# Refining a nanobody against a DUF1877 protein

The nanobody covered a surface made mostly of loops on its target, a DUF1877 domain-containing protein from Actinomycetes. This patch included the target's N-terminus and offered aromatic rings, exposed backbone and a few charges. Every structure and effect on binding described here came from computation, not experiment.

Target sequence: MGMTWDGWALTGAEASAVRADPESIWERLNADRTSPSAVDLDKAWHGIHWLLTGDPWTTEGPLASVIFGGEELDGNFGYGPPRLLDPSGVAAIAAALADVDPTTLRARFDPAAMASAEVYPDIWDDADSFAGYLAPNFVAVKEFYRAAAERGQWVLQLLH

Starting nanobody: QVQLQESGGGLVQAGGSLRLSCAASGSTSGIAAMGWYRQAPGKQRELVAVILGELINYADSVKGRFTISRDNAKNTVYLQMDSLRPEDTAVYYCNAVDSKYPDEDYWGQGTQVTVSS

Residues are numbered sequentially along each chain, not by an antibody scheme. Initially, the binder's CDR2 loop lay against target W57 and Y79, while CDR3 met target K43 and Y120 to D122. Each round mutated the incumbent, the best design so far, and mutations were carried forward only if the variant displaced it.

## Round 1: V97G and D98L

Introducing V97G and D98L into CDR3 lowered the binder's predicted affinity. V97 had rested against target M3 and Y79, whereas glycine made no lasting contact. Position 98 only grazed target Y120 as either residue, so lost hydrophobic packing at 97 was the likelier cause.

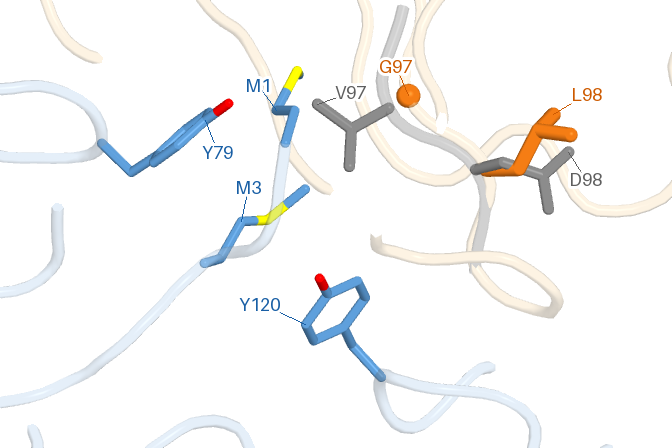
V97G and D98L near target M3, Y79 and Y120, with old side chains gray, new ones orange and target residues blue. Only one of the repeated predictions is pictured each time, with dashes for its possible hydrogen bonds; the discussion ignores those that don't recur across predictions.

## Round 2: E54W and P102Q

The E54W/P102Q variant, modelled in complex with the target, was seemingly a much weaker binder. In CDR2, tryptophan touched target W57 as glutamate had. In CDR3, P102 had nestled against target K43, Y120 and P121 and formed a backbone hydrogen bond with G2. Glutamine kept none of this, and binder S99 lost a bond to target D122, suggesting that proline helped position the loop.

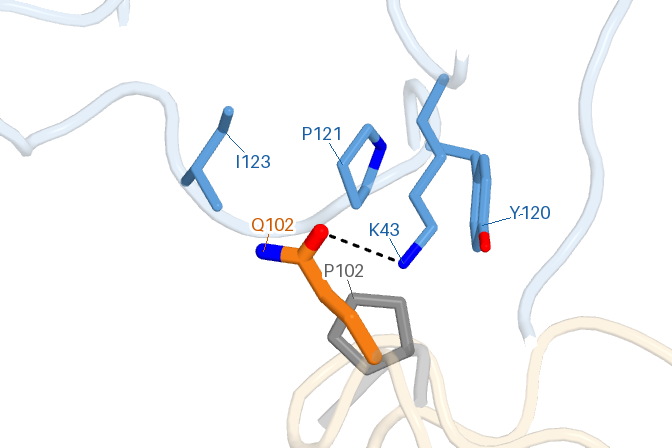
P102Q beside target K43, Y120 and P121.

## Round 3: L52F and L55P

According to the prediction, the L52F/L55P variant bound the target better than the incumbent, which it replaced. In CDR2, F52 retained leucine's contacts with target M3 and W57 and exchanged W45 for Y79 and L159. P55 stayed on target W57 but left F68. Target Y79 also gained contact with binder N57 and lost it with V97. The larger ring may have suited this hydrophobic patch while proline stiffened the loop, but neither mutation was tested alone.

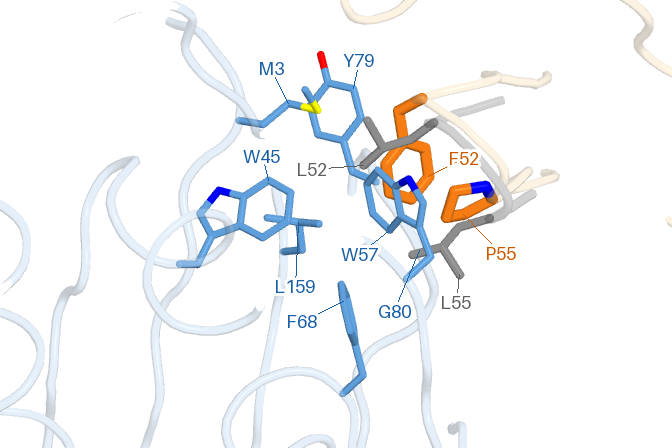
L52F and L55P among target M3, W45, W57, F68, Y79 and L159.

## Round 4: P55L and S99D

Introducing P55L and S99D reduced the computed affinity. In CDR3, D99 preserved serine's hydrogen bonds to the backbone of target D122 but brought a negative charge close to that acidic residue. In CDR2, L55 reached target Y79 and L159, while binder F52 left them for target H46 and Y120. Charge repulsion, displacement of the ring, or both could explain the loss.

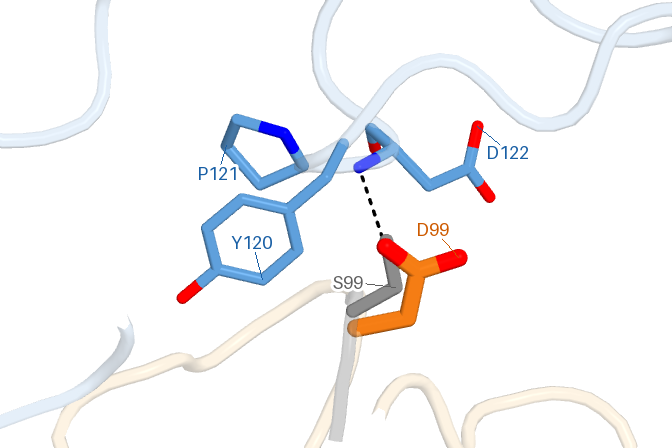
S99D beside target Y120, P121 and D122.

## Round 5: A33V and V50W

Modelled on the target, the A33V/V50W variant appeared to bind far more weakly. Neither larger residue found a new partner: position 33 in CDR1 still touched target M3, and position 50 in CDR2 still touched target Y79. Meanwhile, binder A32 lost target Y120, and F52 again shifted off target Y79 and L159. The added bulk probably disturbed a close fit.

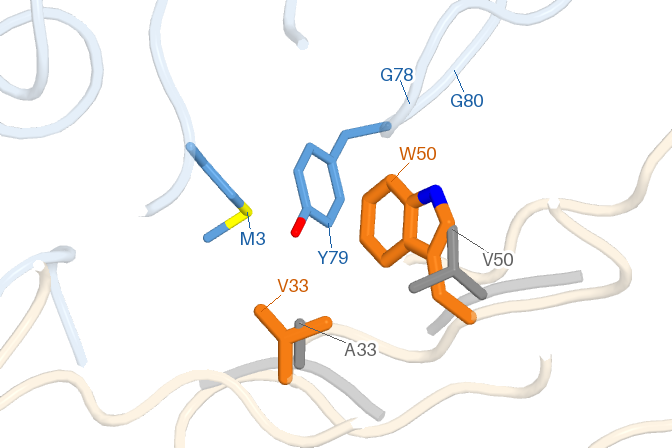
V50W and A33V near target M3, G78 and Y79.

## Round 6: A32W and K100H

The A32W/K100H variant was predicted to bind worse than the incumbent. In CDR1, alanine had touched only target Y120; tryptophan added M3, H46, W57 and a hydrogen bond to the E118 backbone. In CDR3, H100 kept lysine's contact with target D122 and added a hydrogen bond. Although binder F52 lost target L159, the contacts mostly grew and did not readily explain the result.

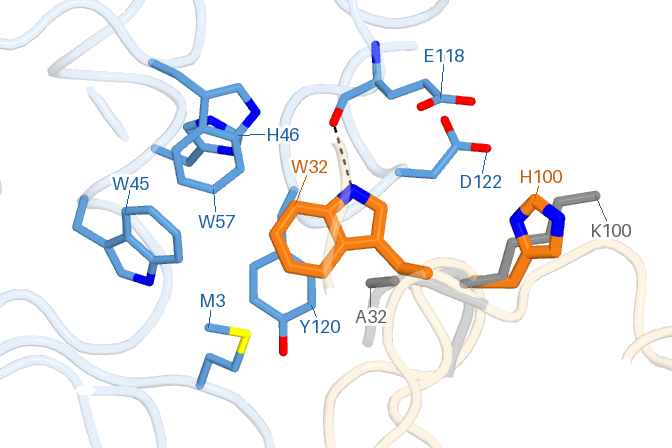
A32W and K100H with target M3, H46, W57, E118, Y120 and D122.

## Round 7: F52N and N57Q

Introducing F52N and N57Q into CDR2 sharply lowered the expected affinity. F52 had lain among target M3, W57, Y79 and L159, and binder N57 had hydrogen-bonded to the backbone of target G78. The variant could not be placed reliably, so its contacts were unknown. Putting a small polar amide into a hydrophobic cluster was a plausible cause, though the longer glutamine may have contributed.

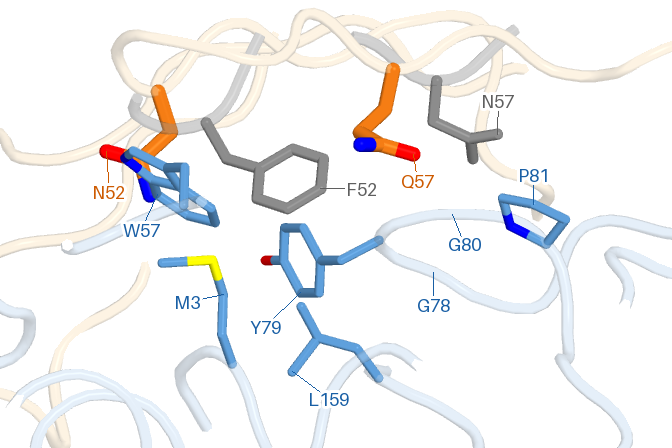
F52N and N57Q near target M3, W57, G78, Y79 and L159.

## Round 8: A32K and D98E

In the modelled complex, the A32K/D98E variant seemed a much weaker binder. A32 had sat against target Y120 and D98 had brushed it, but neither replacement held a stable contact. Lysine may have fitted poorly where a methyl group had sufficed, although such modest contact changes hardly accounted for so large a drop.

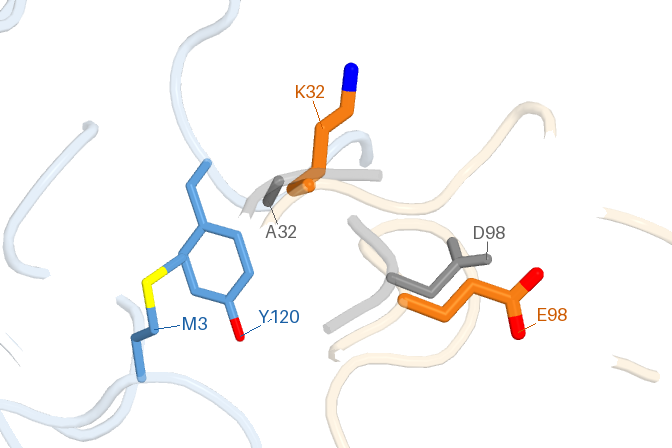
A32K and D98E near target M3 and Y120.

## Round 9: P55V and P102I

According to the prediction, the P55V/P102I variant bound far worse than the incumbent. V55 maintained the contact with target W57, though binder F52 slipped off target Y79. I102 still touched target K43 and P121 but lost Y120 and the backbone bond to G2. Hydrophobicity alone apparently could not substitute for proline's ring and constrained backbone at one or both positions.

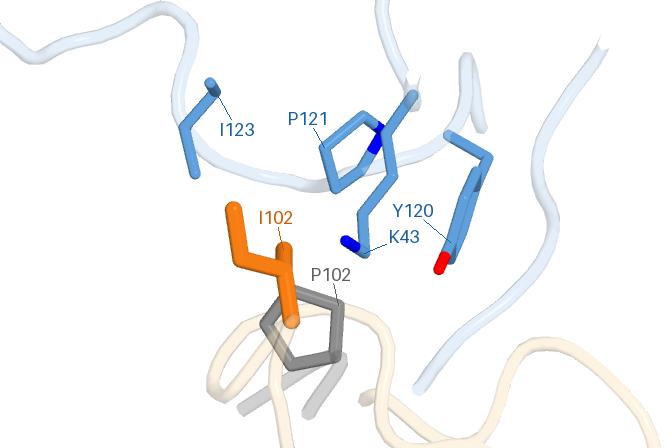
P102I beside target K43, Y120 and P121.

## Round 10: E54P and N57S

Introducing E54P and N57S into CDR2 raised the predicted affinity, and this variant became the incumbent. P54 lay against target W57, as glutamate had. Serine traded asparagine's hydrogen bond to target G78 for bonds to N76 and the G80 backbone, and the backbone of binder Y58 also bonded to target N76. The shorter side chain may have let the two loops settle together, with proline possibly adding rigidity.

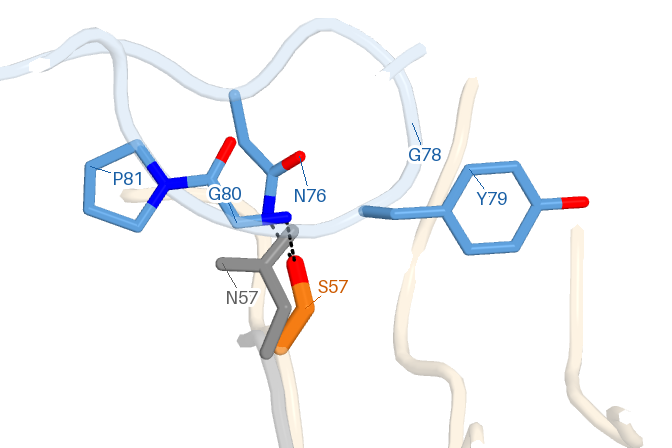
N57S beside target N76, G78, Y79 and G80.

## Round 11: P55L and S57N

The P55L/S57N variant, modelled with the target, looked a weaker binder. Both mutations restored starting residues. L55 regained target F68, but binder F52 lost target Y79 and L159, as in round 4. N57 returned to target G78, giving up serine's bonds to N76 and G80. This supported the pairing of P55 and S57 without separating their contributions.

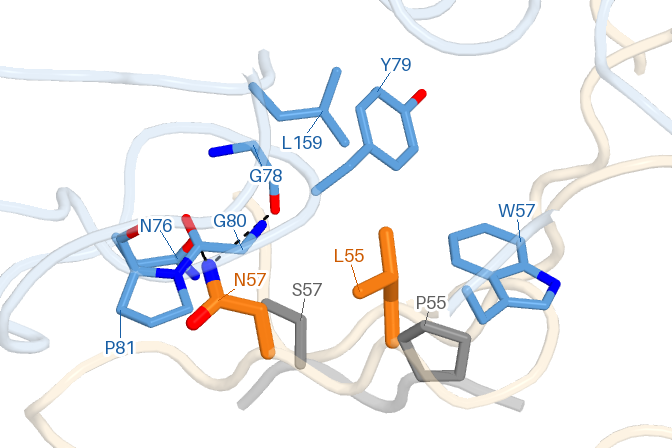
S57N and P55L near target W57, N76, G78, Y79 and G80.

## Round 12: Y58W and P102R

The prediction had the Y58W/P102R variant binding less well than the incumbent. Position 58 in CDR2 kept its bond to target N76, which used the binder's backbone. Arginine lost proline's packing and its bond to target G2, and merely skimmed K43. A long, positive side chain was probably ill suited to a site beside lysine.

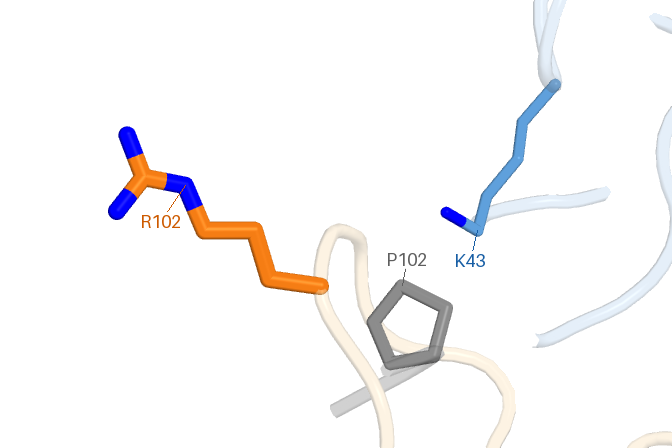
P102R near target K43, with the old binder superimposed on the new pose.

## Round 13: F52I and D103W

Introducing F52I and D103W weakened the computed binding. I52 retained target M3, W57 and Y79 but fell short of L159. In CDR3, D103 had formed a salt bridge with target K43, whereas tryptophan only grazed M1. Binder S57 and Y58 each lost a hydrogen bond too, so both packing and polar losses may have mattered.

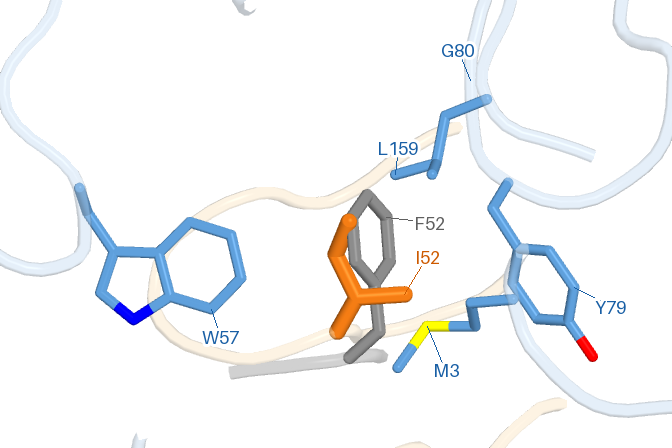
F52I among target M3, W57, Y79 and L159.

## Round 14: D98E and S99G

Modelled in the complex, the D98E/S99G variant was seemingly a weaker binder. Position 98 remained at the fringe of target Y120. G99 kept the backbone-to-backbone bond with target D122 but, lacking a hydroxyl, lost serine's second bond. That loss, perhaps with greater loop flexibility, offered the simplest explanation.

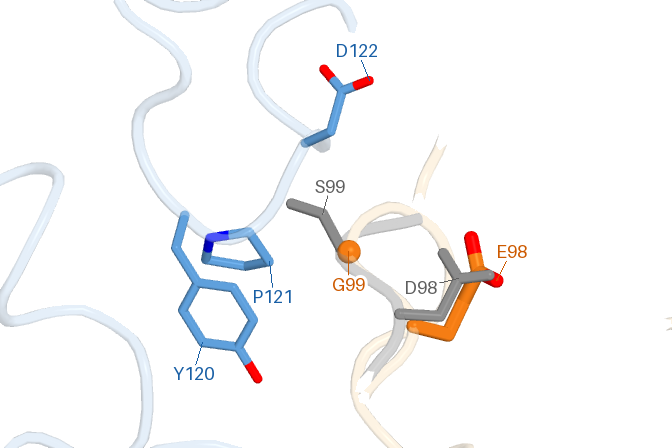
S99G and D98E near target Y120, P121 and D122.

## Round 15: V50T and Y58F

According to the prediction, the V50T/Y58F variant bound better than the incumbent and took its place. Threonine, similar to valine in shape, preserved the contact with target Y79 and added a hydrogen bond to the G78 backbone. F58 kept the backbone bond to target N76. The new hydroxyl at 50 was a plausible source of the gain, though its effect was not isolated.

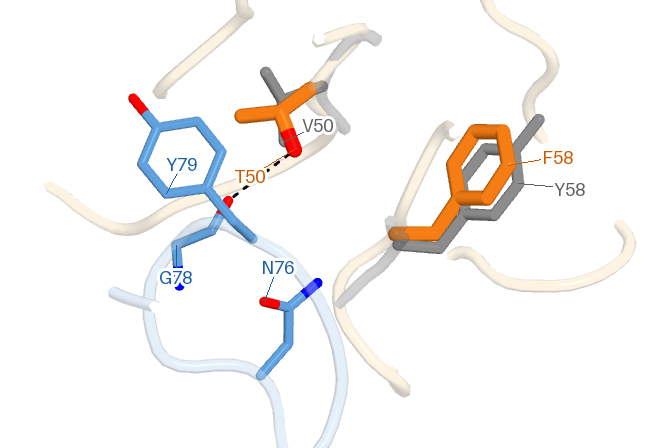
V50T and Y58F beside target N76, G78 and Y79.

## The resulting design

The best design carried V50T, L52F, E54P, L55P, N57S and Y58F, all in CDR2. It was predicted to bind far better than the starting nanobody, and its interface was modelled with confidence.

Final sequence: QVQLQESGGGLVQAGGSLRLSCAASGSTSGIAAMGWYRQAPGKQRELVATIFGPPISFADSVKGRFTISRDNAKNTVYLQMDSLRPEDTAVYYCNAVDSKYPDEDYWGQGTQVTVSS

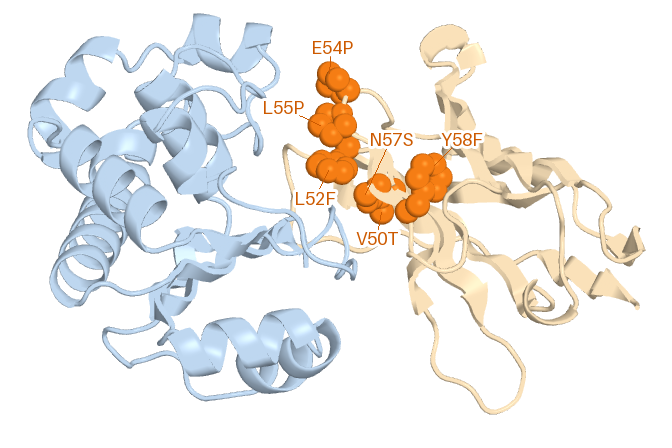
The final complex, with the target pale blue, the binder pale orange and side chains that differ from the start as orange spheres.

## What this target wants from a binder

Because mutations came in pairs, preferences at single positions remained inferences. In CDR2, the predictions favored phenylalanine at 52 against target M3, W57 and Y79, with prolines at 54 and 55 on target W57. Small hydroxyl-bearing residues, T50 and S57, suited the target loop from N76 to G80. Position 58 bonded through its backbone with each aromatic residue tried.

In CDR3, the predictions favored the original residues: valine at 97 for hydrophobic packing, serine at 99 for the backbone of target D122, proline at 102 against target K43, Y120 and P121, and aspartate at 103 for the salt bridge to K43.

The changes to avoid, by the same predictions, were added bulk at binder positions 32, 33 and 50, a small polar residue at 52, glycine at 97 or 99, a negative charge facing target D122, and replacement of P102.